The target is the two-component-system connector protein YcgZ from Pantoea.

Target sequence: MKQYDPLQNNARCVDNNIAASLQAQEHETLGNLVQEILASGKTLSRKTLCIALLARLDNCEDLLMKQHYENIFPLLLGRQDS

Starting minibinder sequence: PPPVNLPAALGPRLALTLGEVFVFVVNGGTSPRRIERYAEVLGELTEEQLDGLREAFLPEERPTIDRVVERAKEVARERAAAQ

Folding the sequences together gives this model.
């Protein structure tokens, strides 16, 4: 497996596409949490969504996935603390 | 036993739309065009699922989520009538 060159020029476009793709993945994960709670018969609320998100963080050892889940908390809360 | 129409992971479009709706509602969104677009996708949900979605929101957010949910119910009814 070779690394280099195709990433160099595509990195600018890929970085913009990665940012848009990462935001879409954050929304998709939030939507999957909603679906999971609805399917389980549990009450859907900000509390149950936060609990589900924390459970995913607890079970995750990959730093990129941890950051992915952490980026979803502002979406859930609608406003970050300053 | 009645079938569950919500597997652990729905298609990416529905999940993405659910996440976008959450952000839209929490930020007090008002765009009728966005509500229509979300409702076009959410019309695949049952009324029970849509009512459950509404419960995730704070009282101040209910007018906005209700607009989305009620439009989604209308879309679902229109599609059923067109078939």
């Amino acid at each position: 497996m070779k690394q280099y060159d195709p990433l160099q020029n595509n990195a600018r476009c890929v970085d913009n596409n990665i940012a848009a793709s990462l935001q879409a993945q954050e929304h998709e994960t939030l939507g999957n949490l909603v679906q999971e709670i609805l399917a389980s018969g549990k009450t859907l609320s900000r509390k149950t969504l936060c609990i589900a998100l924390l459970a995913r963080l607890d079970n995750c050892e990959d730093l990129l996935m941890k950051q992915h889940y952490e980026n979803i908390f502002p979406l859930l809360l609608g406003r970050q603390d300053s | 036993p009645p079938p569950v129409n919500l597997p652990a992971a729905l298609g990416p479009r529905l999940a993405l739309t659910l996440g976008e709706v959450f952000v839209f509602v929490v930020n007090g969104g008002t765009s009728p065009r966005r509500i229509e677009r979300y409702a076009e996708v959410l019309g695949e949900l049952t009324e029970e699922q849509l009512d459950g979605l509404r419960e995730a929101f704070l009282p101040e957010e209910r007018p906005t989520i209700d607009r989305v949910v009620e439009r989604a119910k209308e879309v679902a009814r229109e599609r059923a009538a067109a078939q």

All structures and outcomes here are computed rather than measured, so real binding may differ.

## Mutant 1: L18->E

Which better describes the L18->E mutant: a stronger predicted binder than the reference, initially the starting design, or a weaker one?

Result: A much weaker one. In the binder's first helix, L18 rests against target Q35. With glutamate, no reliable binding arrangement emerges, perhaps because a charge is costly to bury here.

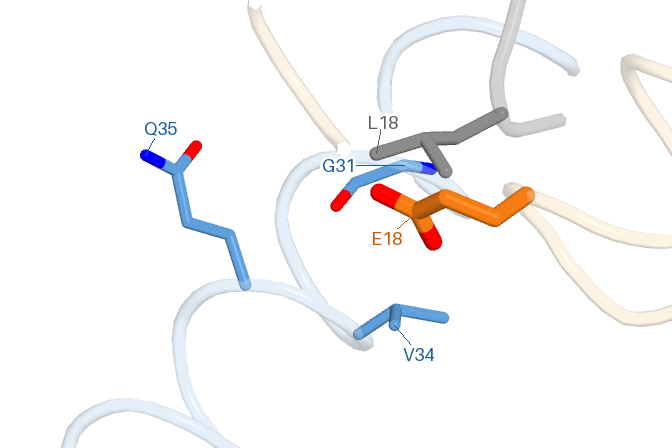
L18->E beside target G31, V34 and Q35, with the old side chain gray, the new one orange and target residues blue. Throughout, dashed lines are the polar contacts of just the one model drawn; the text counts only contacts that most of the models share.

## Mutant 2: L53->Y

How does L53->Y rate as a change to predicted binding?

Result: Beneficial, most likely, and this mutant becomes the reference. L53, in the binder's third helix, only grazes target V34 and L44. Tyrosine settles against both, suggesting that its larger ring reaches a nonpolar patch that leucine covers poorly.

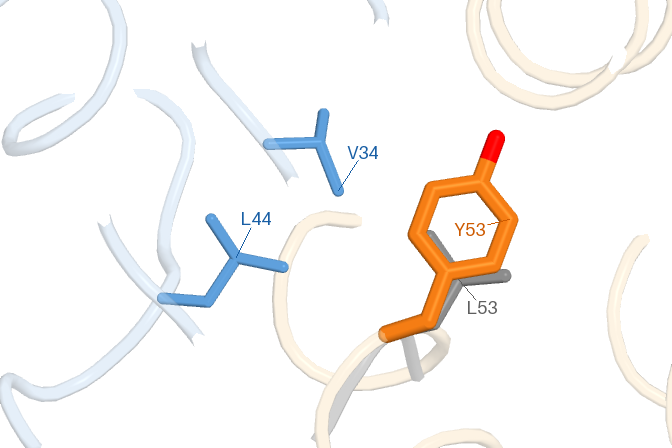
L53->Y with target V34 and L44.

## Mutant 3: V23->L

Is V23->L expected to weaken or strengthen the binder's grip?

Result: Weaken it, greatly. The binder's first-helix V23 meets target H27 and L75. Leucine keeps both and adds target L30, but binder L16 loses target A24, and binder L10 and A15 replace L18 at target Q35. The longer side chain may disturb how the helix sits.

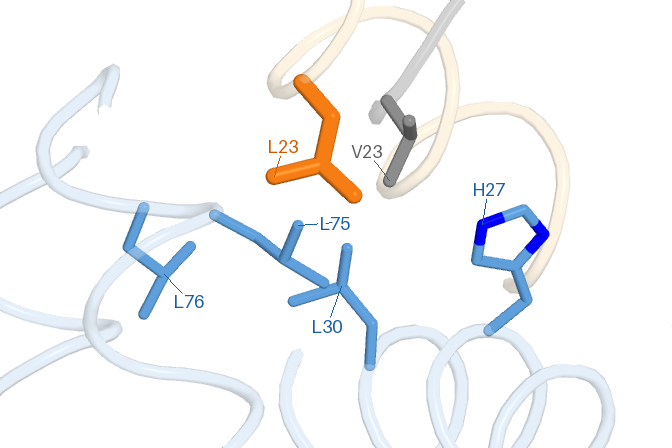
V23->L with target H27, L30, L75 and L76.

## Mutant 4: L14->K

In what direction, if any, does L14->K move predicted binding?

Result: Sharply downward. The binder's first-helix L14 only brushes target Q35, yet lysine leaves the complex without a dependable pose. So light a contact does not explain the loss; leucine may instead support the binder's own fold.

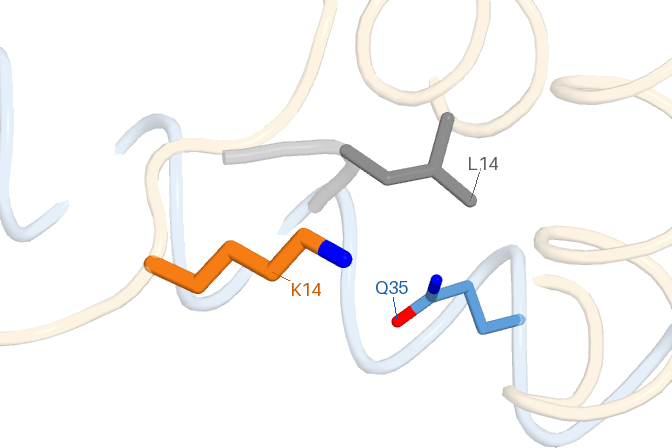
L14->K laid onto the earlier design's pose, beside target Q35.

## Mutant 5: A15->Y

Consider A15->Y. Does it raise, lower or preserve modelled binding?

Result: Lowers it. The binder's first-helix A15 lies against target G31 and N32. Tyrosine contacts target G31 and Q35, while binder L18 loses Q35. Glycine lets a neighboring helix approach closely, which probably suits alanine better than a bulky ring.

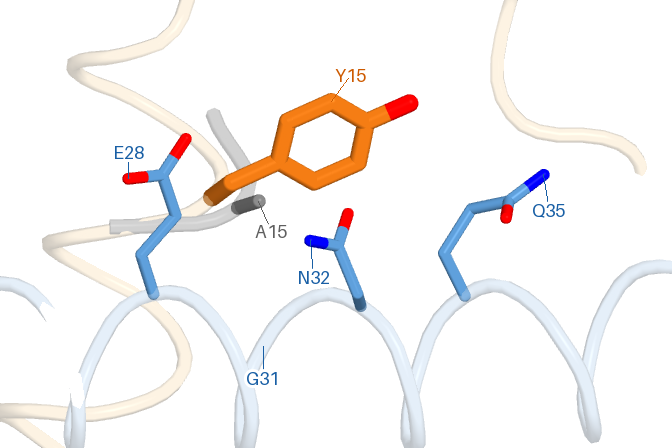
A15->Y with target E28, G31, N32 and Q35.

## Mutant 6: F22->W

Is the F22->W mutant predicted to bind less or more avidly than the reference?

Result: More avidly, and it becomes the reference. The binder's first-helix F22 contacts target L30, R46, L49 and L76. Tryptophan trades L30 for S45 and hydrogen-bonds to the L76 backbone, which phenylalanine's ring cannot do. That bond may help in this arrangement, but the binder also shifts, bringing its L6 and L10 against target L38 while its Y53 leaves target V34.

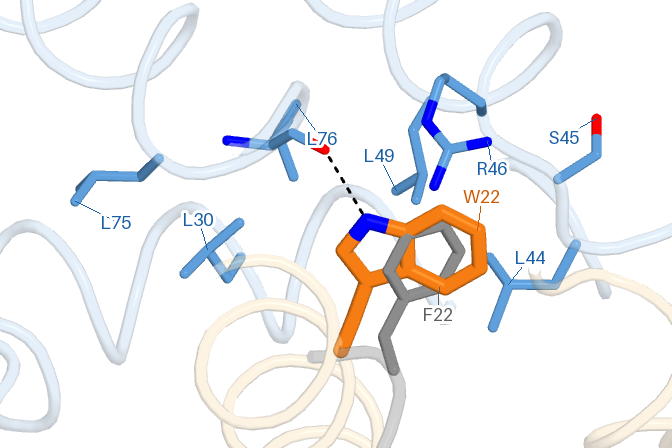
F22->W with target L30, S45, R46, L49 and L76.

## Mutant 7: R34->Q

Is the R34->Q mutant a stronger predicted binder than the reference, or a weaker one?

Result: Neither; it is about equivalent, and arginine stays. The binder's second-helix R34 touches target A20 and S21 and hydrogen-bonds to the A20 backbone. Glutamine merely skims target N17, A19 and A20, so arginine's contacts appear dispensable.

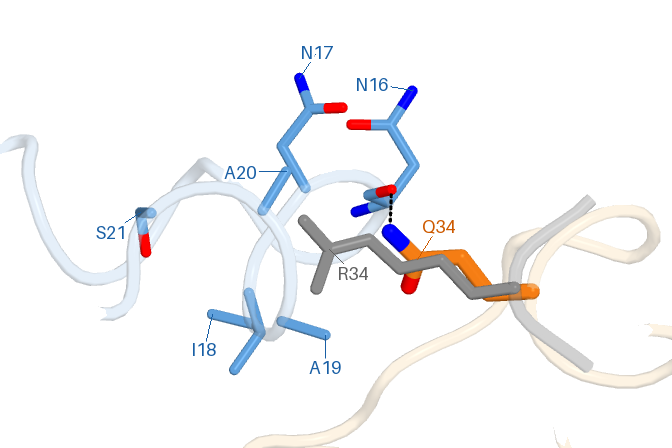
R34->Q with target N17, A19, A20 and S21.

## Mutant 8: L16->V

How does L16->V rate as a change to modelled binding?

Result: Beneficial, most likely, and the mutation joins the reference. Both side chains reach target H27 and G31 from the binder's first helix, though a backbone hydrogen bond to H27 disappears with valine. The contacts do not explain the gain; a shorter side chain may simply fit more comfortably.

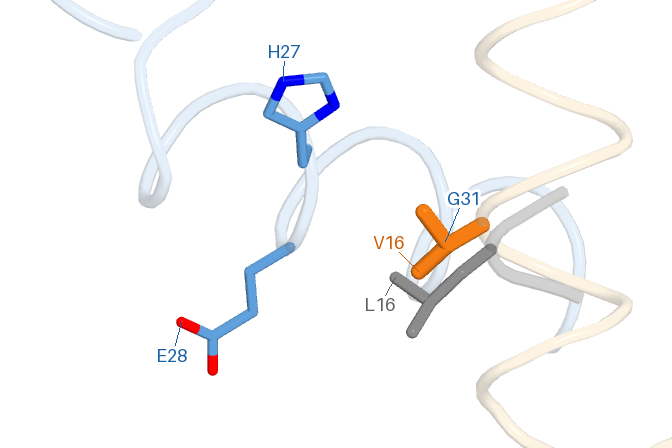
L16->V with target H27, E28 and G31.

## Mutant 9: V23->L

With W22 and V16 now in the binder, does V23->L weaken or strengthen its predicted grip?

Result: Weakens it greatly, again. Binder V23 now contacts target L30 and L75, and leucine adds target H27. The binder moves, separating its A15 from target V34 and its V16 from target G31. Losses in both backgrounds suggest a space sized for valine.

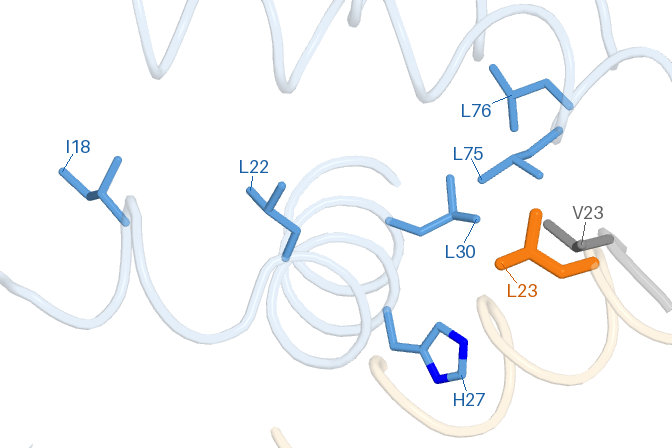
V23->L with target L22, H27, L30 and L75.

## Mutant 10: Y53->L

In what direction, if any, does Y53->L move computed binding?

Result: Downward. Binder Y53 leans on target L44, whereas the restored leucine makes only glancing contact with target V34, L38 and L44. Binder L6 also loses target L38 and L44 as the pose adjusts. This reversal supports the idea that the ring's reach matters.

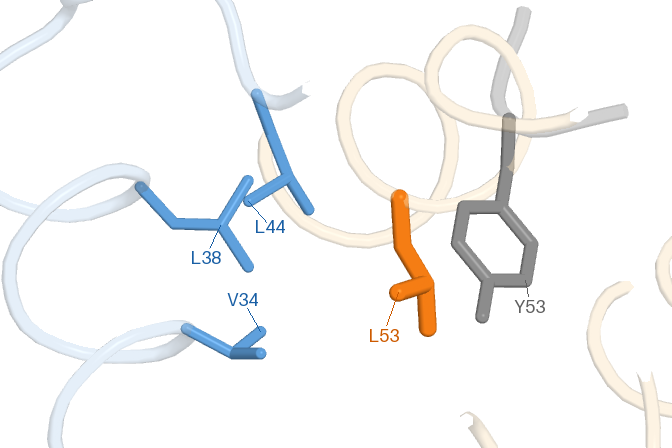
Y53->L with target V34, L38 and L44.

## Mutant 11: A15->T

Consider A15->T. Does it raise, lower or preserve predicted binding?

Result: Lowers it. Binder A15 now nestles against target G31, V34 and Q35. Threonine exchanges V34 for N32 and hydrogen-bonds to Q35, while the binder's N-terminal loop rearranges its contacts. The new bonds apparently do not make up for alanine's close fit.

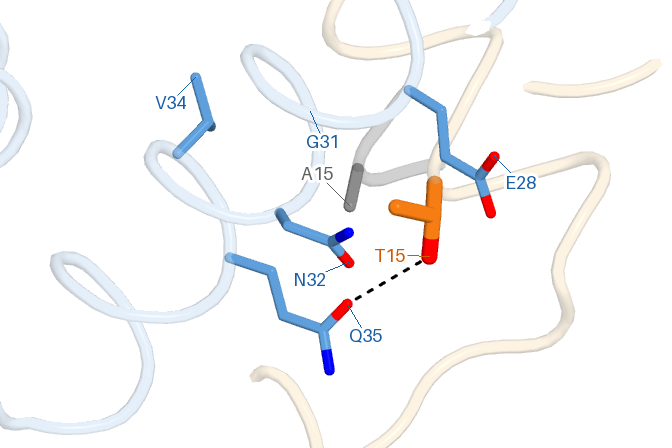
A15->T with target G31, N32, V34 and Q35.

## Mutant 12: E70->A

Is the E70->A mutant expected to bind less or more avidly than the reference?

Result: Less avidly. Neither residue makes lasting target contact from the binder's fourth helix, so direct contacts offer no explanation. The binder nevertheless shifts, its L6 losing target L44 and its L10 losing target Q35 and L38. An indirect effect through fold or charge is possible.

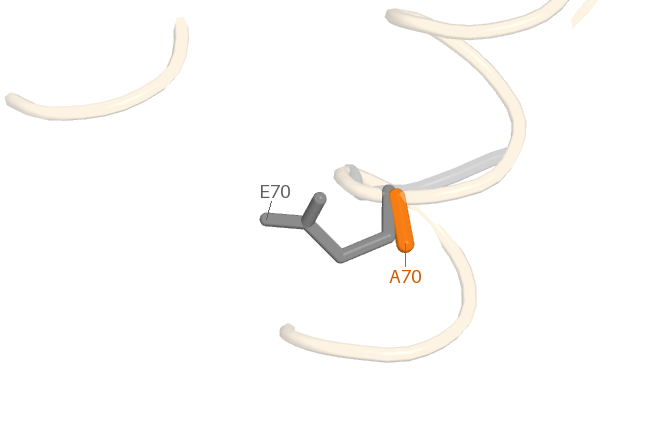
E70->A, with the old binder laid onto the new pose and no target residue near enough to draw.

## Mutant 13: A15->S

Which better describes the A15->S mutant: a stronger predicted binder than the reference, or a weaker one?

Result: A weaker one. Serine keeps alanine's contact with target G31 but gives up V34 and Q35 for E28 and a hydrogen bond to N32. Even a small hydroxyl seems to draw the binder's helix into a less favorable position.

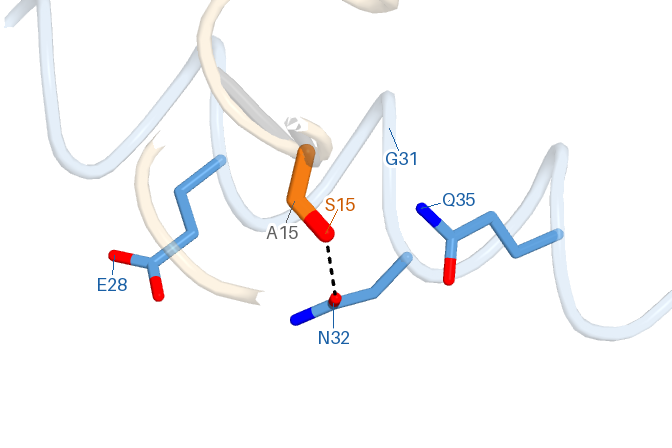
A15->S with target E28, G31, N32 and Q35, the old binder laid onto the new pose.

## Mutant 14: V26->T

How does V26->T rate as a change to predicted binding?

Result: Harmful, most likely. The binder's first-helix V26 sits against target G78, while threonine, in a shifted pose, only brushes target R46 and L75. The side chains are similar in shape, so swapping a methyl for a hydroxyl probably spoils a nonpolar contact.

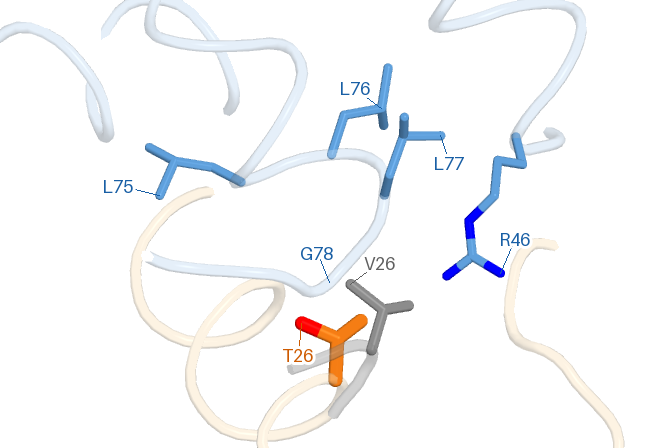
V26->T with target R46, L75 and G78.

## Mutant 15: L58->F

Does L58->F weaken or strengthen the binder's modelled grip?

Result: Weakens it. Either residue in this binder loop lies against target R46. With phenylalanine, however, the binder moves and its L6 loses target L38 and L44. The rigid ring may be harder to accommodate, though the local contact does not settle this.

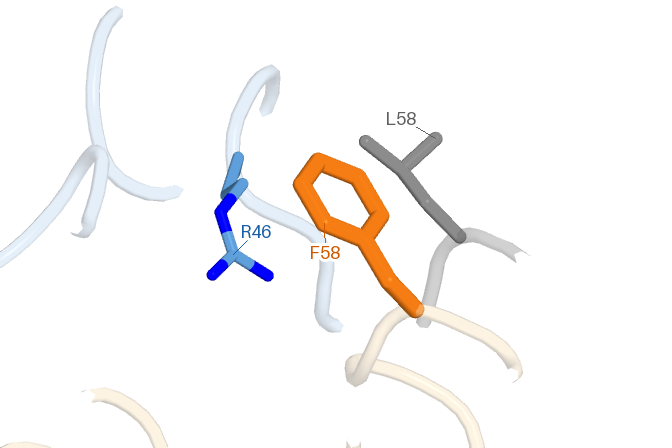
L58->F with target R46.

## Mutant 16: W22->V

In what direction, if any, does W22->V move predicted binding?

Result: No direction; it stays roughly put, and the reference keeps tryptophan. Valine gives up target S45, R46 and L76, including the backbone hydrogen bond, but retains L49 and gains V34. The binder adopts a different pose, which may compensate. Tryptophan thus appears useful in one arrangement without being essential.

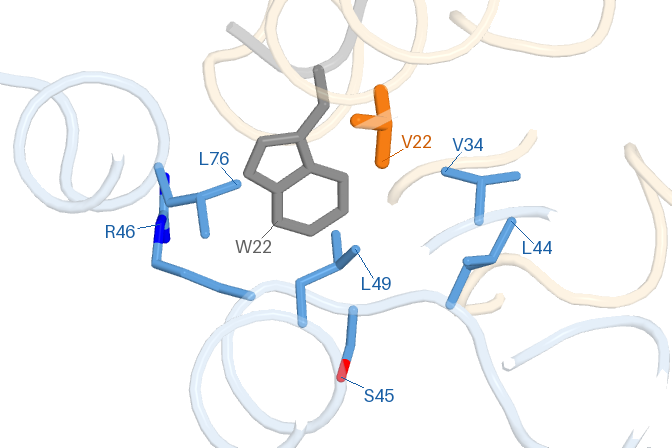
W22->V with target V34, S45, R46, L49 and L76.

## Mutant 17: N27->E

Consider N27->E. Does it raise, lower or preserve computed binding?

Result: Lowers it. The binder's first-helix N27 hydrogen-bonds to the backbone of target L75, whereas glutamate finds no stable partner. Asparagine can donate a hydrogen bond to a backbone carbonyl and a carboxylate cannot, which plausibly explains the loss.

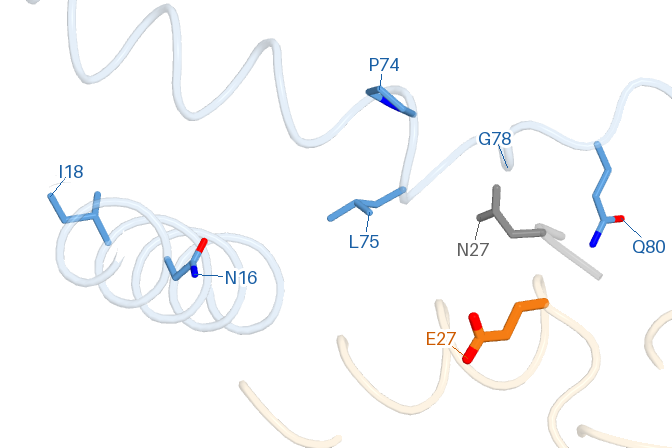
N27->E with target P74, L75 and G78.

## Mutant 18: A15->G

Is the A15->G mutant predicted to bind less or more avidly than the reference?

Result: Far less avidly. Alanine's snug fit against target G31, V34 and Q35 gives way to faint contacts along that helix, and the binder shifts. Glycine probably costs both the methyl group's packing and some stability in the binder's helix.

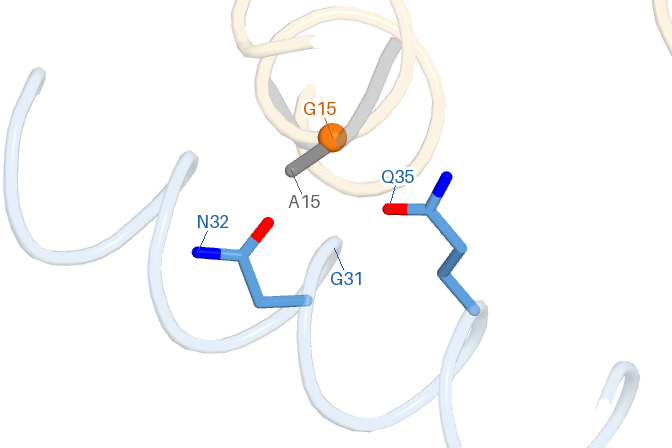
A15->G with target G31, N32 and Q35, the old binder laid onto the new pose.

## What the target wants

The best design overall carries L16->V/F22->W/L53->Y and is predicted to bind far better than the starting design.

Final sequence: PPPVNLPAALGPRLAVTLGEVWVFVVNGGTSPRRIERYAEVLGELTEEQLDGYREAFLPEERPTIDRVVERAKEVARERAAAQ

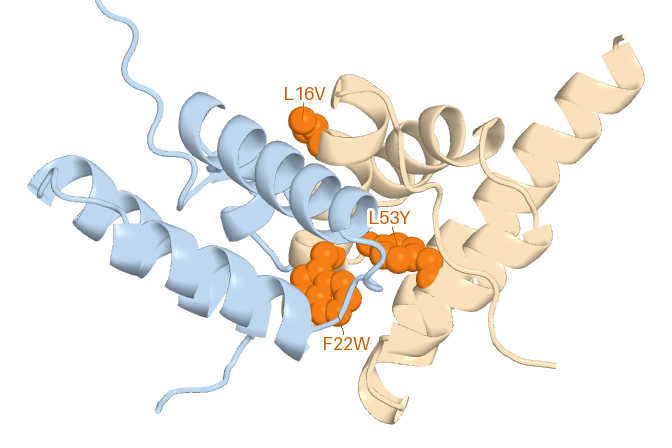
The final complex, with the target pale blue, the binder pale orange and the L16->V/F22->W/L53->Y side chains as orange spheres.

The predictions favor a closely seated first binder helix with compact nonpolar side chains: A15 against target G31, V34 and Q35; V16 against target H27 and G31; V23 against target L30 and L75; and V26 against target G78. Alanine outperforms every replacement tried at binder position 15, whether larger, smaller or more polar.

Larger rings are favored at binder Y53, against target L44, and binder W22, among target S45, R46, L49 and L76, although valine at 22 does about as well in another pose. Binder position 27 appears to want a hydrogen-bond donor for the target L75 backbone. Target R46 is met by binder L58 and a salt bridge from binder E61, while binder L6 and L10 cover target L38. Binder E61, L6 and L10 are never mutated, so their value is inferred from contacts alone.

In the binder, the predictions argue against charge in place of L14 or L18, extra bulk at 15, 23 or 58, a hydroxyl at 15 or 26, glycine at 15, glutamate at 27 and alanine at 70. An added contact is no assurance of better predicted binding, because it may come at the expense of the fit elsewhere.